# Designing a minibinder for the xRRM domain of mouse La protein

The target was the xRRM domain of the mouse Lupus La protein homolog, an RNA-binding protein.

Target sequence: EGKMGCLLKFSGDLDDQTCREDLHFLFSNHGEIKWVDFARGAKEGIILFKEKAKEALEKARNANNGNLLLRNKKVTWKVLEGHAEKEALKKITDDQQESLNKWKSKGGHAGGRFKGSHVFT

Starting minibinder, 63 residues: SLLDEYLKYKAEEFGNEKVYPIFRKLVTGQKLTEEEIAIIRKLRRENDDNSFDEMLYVSKQLQ

Predicted starting complex, target first:
Amino acid sequence: EGKMGCLLKFSGDLDDQTCREDLHFLFSNHGEIKWVDFARGAKEGIILFKEKAKEALEKARNANNGNLLLRNKKVTWKVLEGHAEKEALKKITDDQQESLNKWKSKGGHAGGRFKGSHVFT
Amino acid sequence: SLLDEYLKYKAEEFGNEKVYPIFRKLVTGQKLTEEEIAIIRKLRRENDDNSFDEMLYVSKQLQ
């Protein structure tokens, strides 16, 4: 819990063309994004930063004169804590594990490939 | 390497084999040129599912 603080929730009447790249662009040079939990058309999403989300948010606001818009729409930004933080991190971690499992099922890292494919590594 | 195999697979999945070197620079922390950054941003927008974040995450596990 004390080492968390890397999750930023955004919500609002978002433009319907808003996509993950809009978040990556908005926080470019302000904080490294590890994962964006958002689907086009939704009115909220969650960003997982590599470092503290508060720092990335402050940097982004400072670079935009305190007015941080997402595709020209005002949004509510909230650094997640407590139960909400744990739930969001679990969902993102589950999604990340599913991505790794998908690669493994194609004969990647964890399948029989490791034993029979060491020559490639 | 496993990383290189994965990145070539992802480049092919995006339908653009020449992005493989750009992906490798990105996931190993090498500096990208302005042109390479523009290519990455276009790909993220065109692939607005979790495919790009997936690539970054899985690549880290293979390093």

The site ran from a charged patch (target R20, E21, D22 and R40), across a strand bearing target W35, to a helix carrying target L100 and W103. Binder helix 3 and the following loop met the charged patch, helix 4 spanned the strand and target helix, and helix 1 lay against target W103.

Every structure and binding effect described here was predicted by computation, not measured. Each variant was made from the parent sequence, the best design so far, and replaced it only if predicted affinity increased. Residues not marked as the target's belong to the binder.

## Helix 3, its loop and the tip of helix 1

The first variant combined R41H and D48T. R41 had rested against target E21 and F25, while D48 touched target C19, hydrogen-bonded with target R20 and formed a salt bridge with target R40. Predicted affinity decreased. H41 only grazed target E21, and T48 kept a backbone hydrogen bond to target R20 but lost the salt bridge. Either the shorter reach at 41 or the missing charge at 48 could have been responsible.

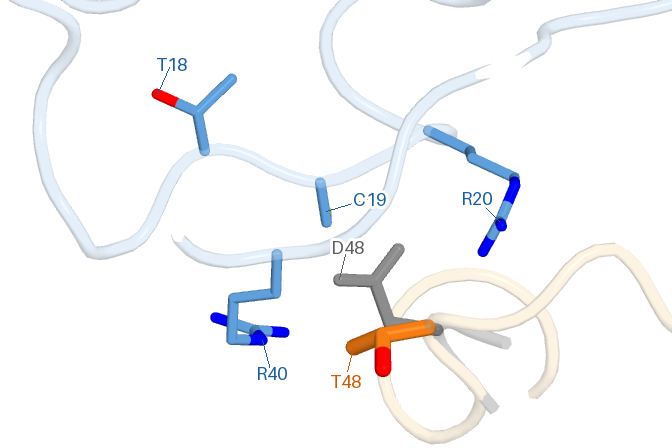
D48T near target C19, R20 and R40, with the old side chain in gray, the new one in orange and target residues in blue. The close-ups each come from a single predicted structure, whose polar contacts are dashed; the text follows the consensus of the predictions, so the two can differ.

R45E reversed the charge of a helix 3 residue that touched target C19 and paired with target D22, but also sat near the positive target R71. The result was a decrease in predicted affinity. E45 lay against target E21, and its backbone hydrogen-bonded to target R40. Trading a salt bridge for an acid beside two target acids probably outweighed any relief from repulsion.

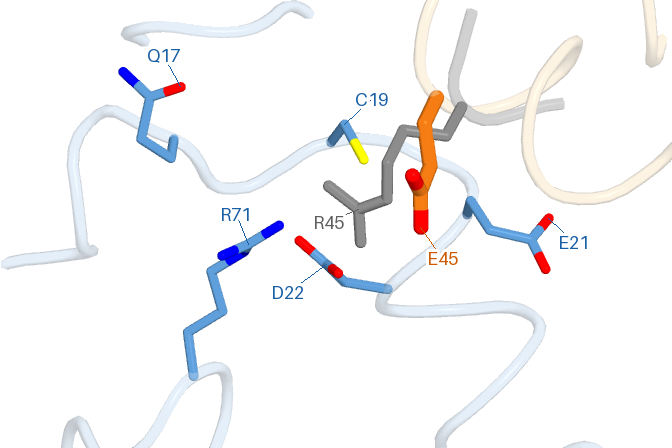
R45E with target C19, E21, D22 and R71.

The next variant paired R45E with L2E, which replaced a helix 1 leucine lying against target H109. Predicted affinity increased, and both substitutions entered the parent sequence. The binder shifted, and E2 formed a hydrogen bond to target W103 and a salt bridge with target K104, while E45 sat near the like-charged target D22. Since R45E alone had been unfavorable, the gain most likely came from L2E.

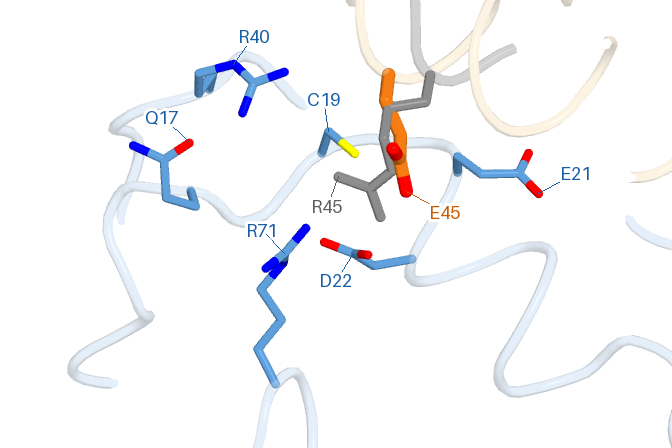
R45E with target E21, D22, R40 and R71.

R44Y removed a helix 3 arginine that formed a salt bridge with target E21 and a hydrogen bond to target H24. This decreased predicted affinity. Y44 touched target C19 and hydrogen-bonded to target E21, but the binder moved and R41 also lost its salt bridge to that glutamate. A neutral ring seemed a poor replacement for a positive charge here.

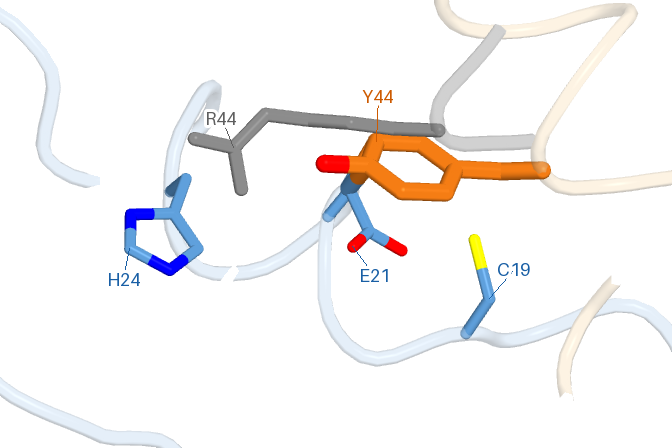
R44Y beside target C19, E21 and H24.

## Helices 1 and 4 along the target helix

Y6M and Q61M put methionine in place of a helix 1 tyrosine touching target W103 and a helix 4 glutamine touching target L100. Predicted affinity was essentially unchanged, so the parent sequence was kept. Each methionine retained its predecessor's partner, suggesting that a flexible nonpolar chain could supply similar packing.

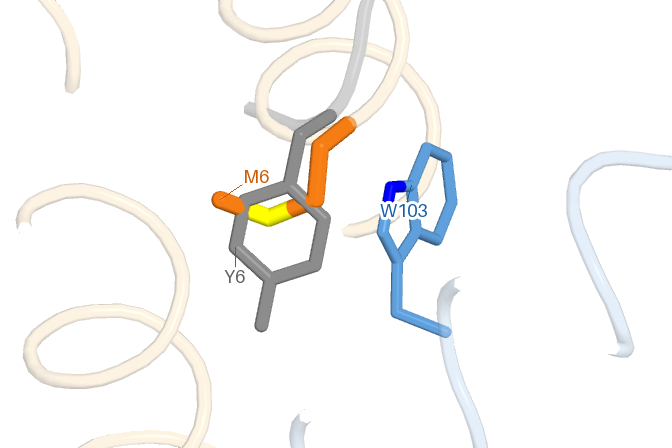
Y6M against target W103.

Y6L changed the same neighbor of target W103, this time alongside D49E in the loop, where the backbone hydrogen-bonded to target R20. A decrease in predicted affinity followed. Both contacts survived, but hydrogen bonds from E45 to target R40 and from N50 to target R20 disappeared. The loop region may have been disturbed, although neither substitution was tested separately.

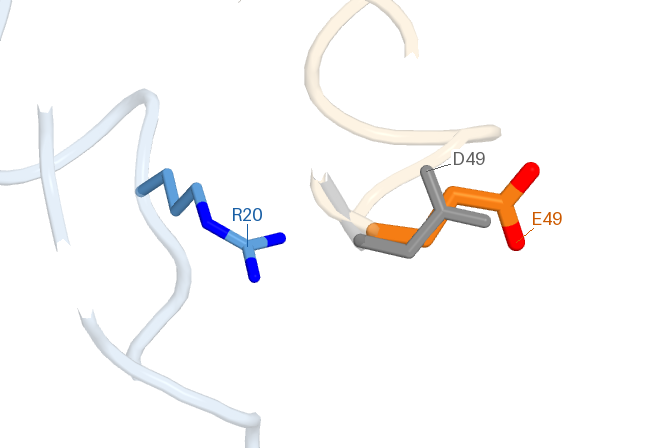
D49E next to target R20.

Y9E replaced a helix 1 tyrosine lying against target W103 and K106, and E54H replaced a helix 4 glutamate hydrogen-bonded to target S99. Together they decreased predicted affinity sharply. In a shifted pose, H54 kept that bond and touched target W35, while E9 paired with target K106 but left target W103. The new salt bridge may not have made up for lost aromatic packing, though the histidine could also have contributed.

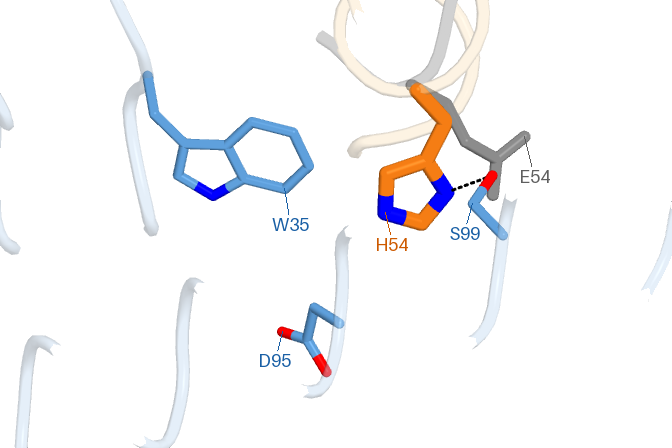
E54H with target W35, D95 and S99.

Y6M, at the contact with target W103, was then combined with V58T in helix 4, where valine nestled among target S99, L100 and W103. The decrease in predicted affinity was large. The binder shifted, M6 stayed on the tryptophan, and T58 lost target S99 and L100. Because Y6M had been tolerated in another pairing, the likelier cause was the polar hydroxyl of threonine in a largely nonpolar contact.

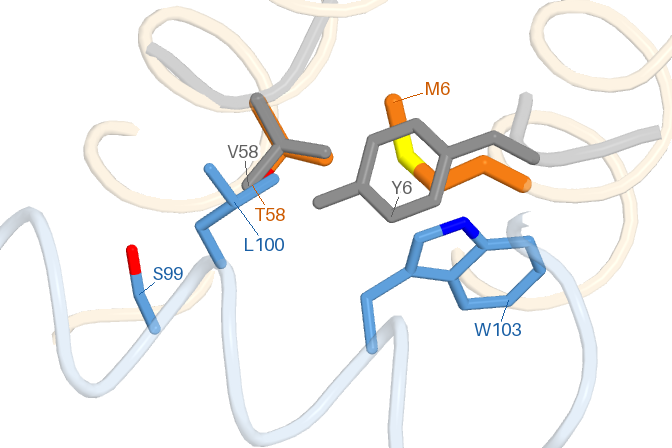
V58T and Y6M with target S99, L100 and W103.

## Around the charged patch

E45R restored the original arginine in place of a glutamate that touched target E21, sat near target D22 and bonded through its backbone to target R40. Predicted affinity increased slightly, giving a parent sequence that differed from the start only by L2E. R45 regained target C19 and the salt bridge with target D22. Renewed closeness to target R71 may have limited the benefit.

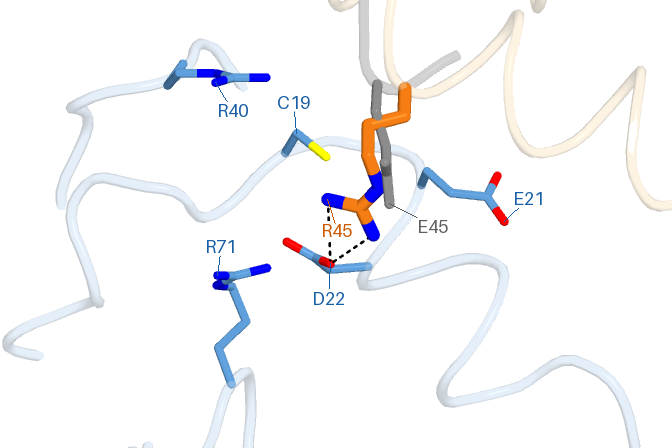
E45R among target C19, E21, D22, R40 and R71.

D49S altered the loop residue whose backbone bonded to target R20. Predicted affinity stayed about level, and the substitution was not carried forward. S49 made only marginal contact with that arginine, so neither the aspartate's charge nor this particular bond appeared essential.

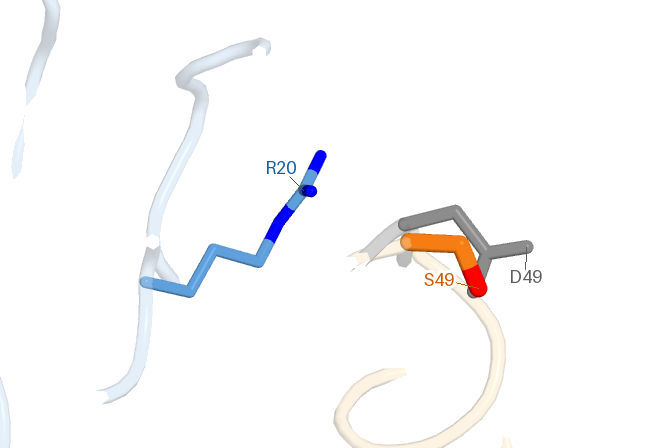
D49S next to target R20.

## The central strand and its flanks

D53E and Q61A were made together in helix 4. D53 had touched target W35 and hydrogen-bonded to the backbone of target V36, while Q61 lay against target L100. Predicted affinity decreased steeply. E53 exchanged that bond for one to target H24 and lay along target K34 and W35, and A61 still reached target L100. A repositioned carboxylate or alanine's smaller surface might have mattered, but the contacts did not clearly explain so large a loss.

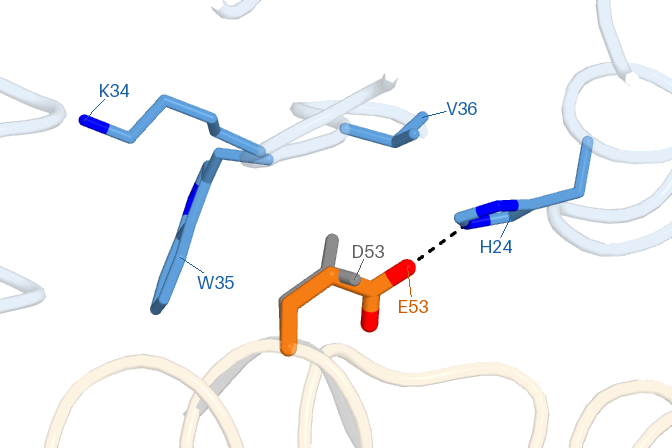
D53E with target H24, K34, W35 and V36.

Y6W enlarged the ring facing target W103, while R41F removed an arginine that touched target F25 and formed a salt bridge with target E21. This variant showed a large decrease in predicted affinity. W6 remained on target W103, but F41 merely brushed target S28, and E2 lost its packing against target W103. The missing salt bridge and crowding around the tryptophan were both plausible causes.

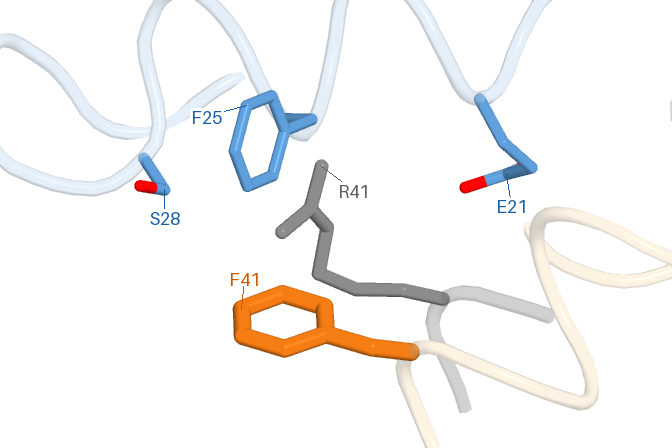
R41F with target E21, F25 and S28.

R41Y changed the same partner of target E21 and F25, together with Y57L at a helix 4 contact with target Q96. Predicted affinity decreased greatly. The complex could not be modelled reliably, so no new contacts could be assigned. The result was consistent with a need for arginine at 41, without excluding a role for Y57.

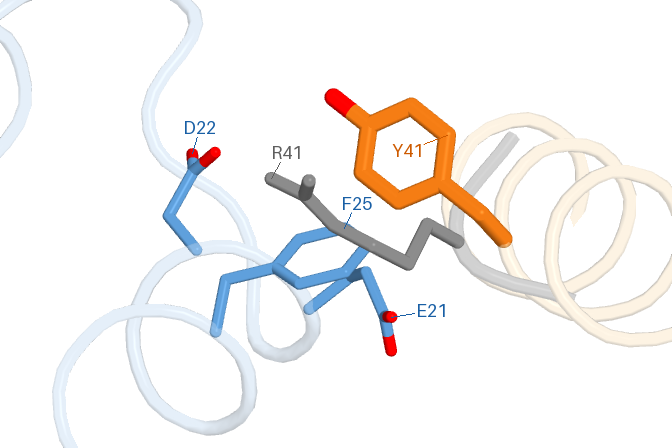
R41Y with target E21, D22 and F25.

D53Y replaced the aspartate that met target W35 and the backbone of target V36, and S59T changed a helix 4 residue with no lasting target contact. There was a slight increase in predicted affinity, and both joined the parent sequence. Y53 spread across target R20, H24, K34, W35 and V36 and hydrogen-bonded to the histidine, while T59 remained uninvolved. Broad ring packing was the likelier source of the gain, perhaps offset by E54 losing its bonds to target S99 and K102.

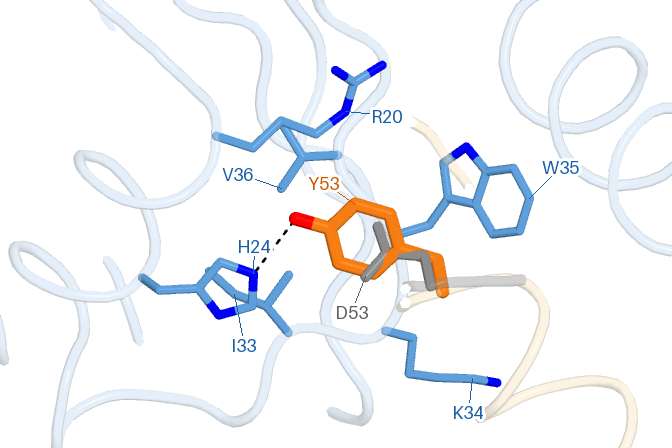
D53Y among target R20, H24, K34, W35 and V36.

## Helix 2 and the loop behind the interface

Y20A in binder helix 2 was combined with Q30E in a loop, and neither original residue had consistently touched the target. Predicted affinity increased, and both were kept. A20 and E30 also stayed out of contact. Elsewhere, E2 reached target H109 and the backbones of R45 and N47 bonded to target R40 and R20, respectively, while R45 lost its salt bridge with target D22. The effect may have been indirect, as the contacts offered no clear explanation.

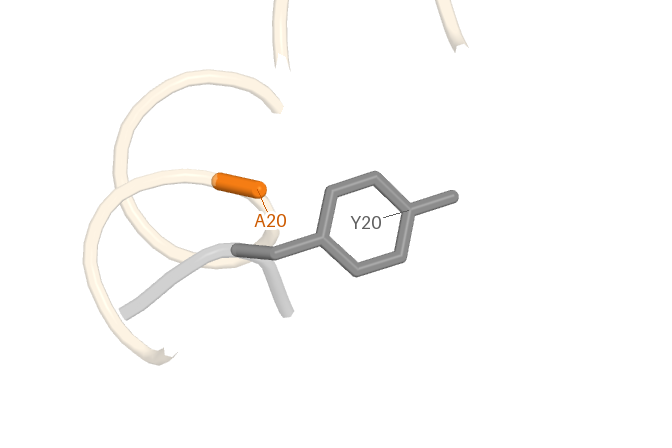
Y20A, with no target residue near enough to be drawn.

## The complete interface

The best design carried L2E, Y20A, Q30E, D53Y and S59T. Its predicted affinity was far higher than that of the starting design, and its interface was modelled with confidence.

Final sequence: SELDEYLKYKAEEFGNEKVAPIFRKLVTGEKLTEEEIAIIRKLRRENDDNSFYEMLYVTKQLQ

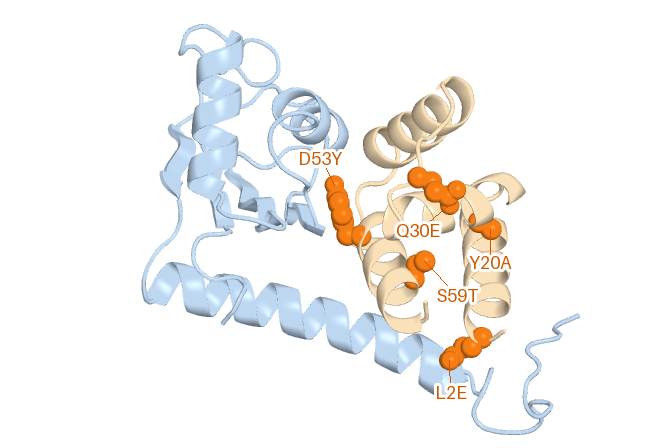
The final complex, with the target in pale blue, the binder in pale orange and side chains that differ from the start as orange spheres.

At the charged patch, the predictions favored arginines at 41 and 44 facing target E21, an aspartate at 48 facing target R40, and a loop backbone able to hydrogen-bond to target R20. Arginine was preferred over glutamate at 45. Toward the strand and helix, they favored tyrosine at 53 against target H24 and W35, nonpolar valine at 58 against target L100, and glutamate at 2 reaching target W103 and K104. Tyrosines at 6, 9 and 57 completed the packing, although methionines at 6 and 61 were tolerated together, as was serine alone at 49.

The predictions argued against ring side chains at 41 or 44, threonine at 48 or 58, and glutamate at 9 or 53. Apart from position 44, these warnings came from paired substitutions, so the individual effects remained uncertain.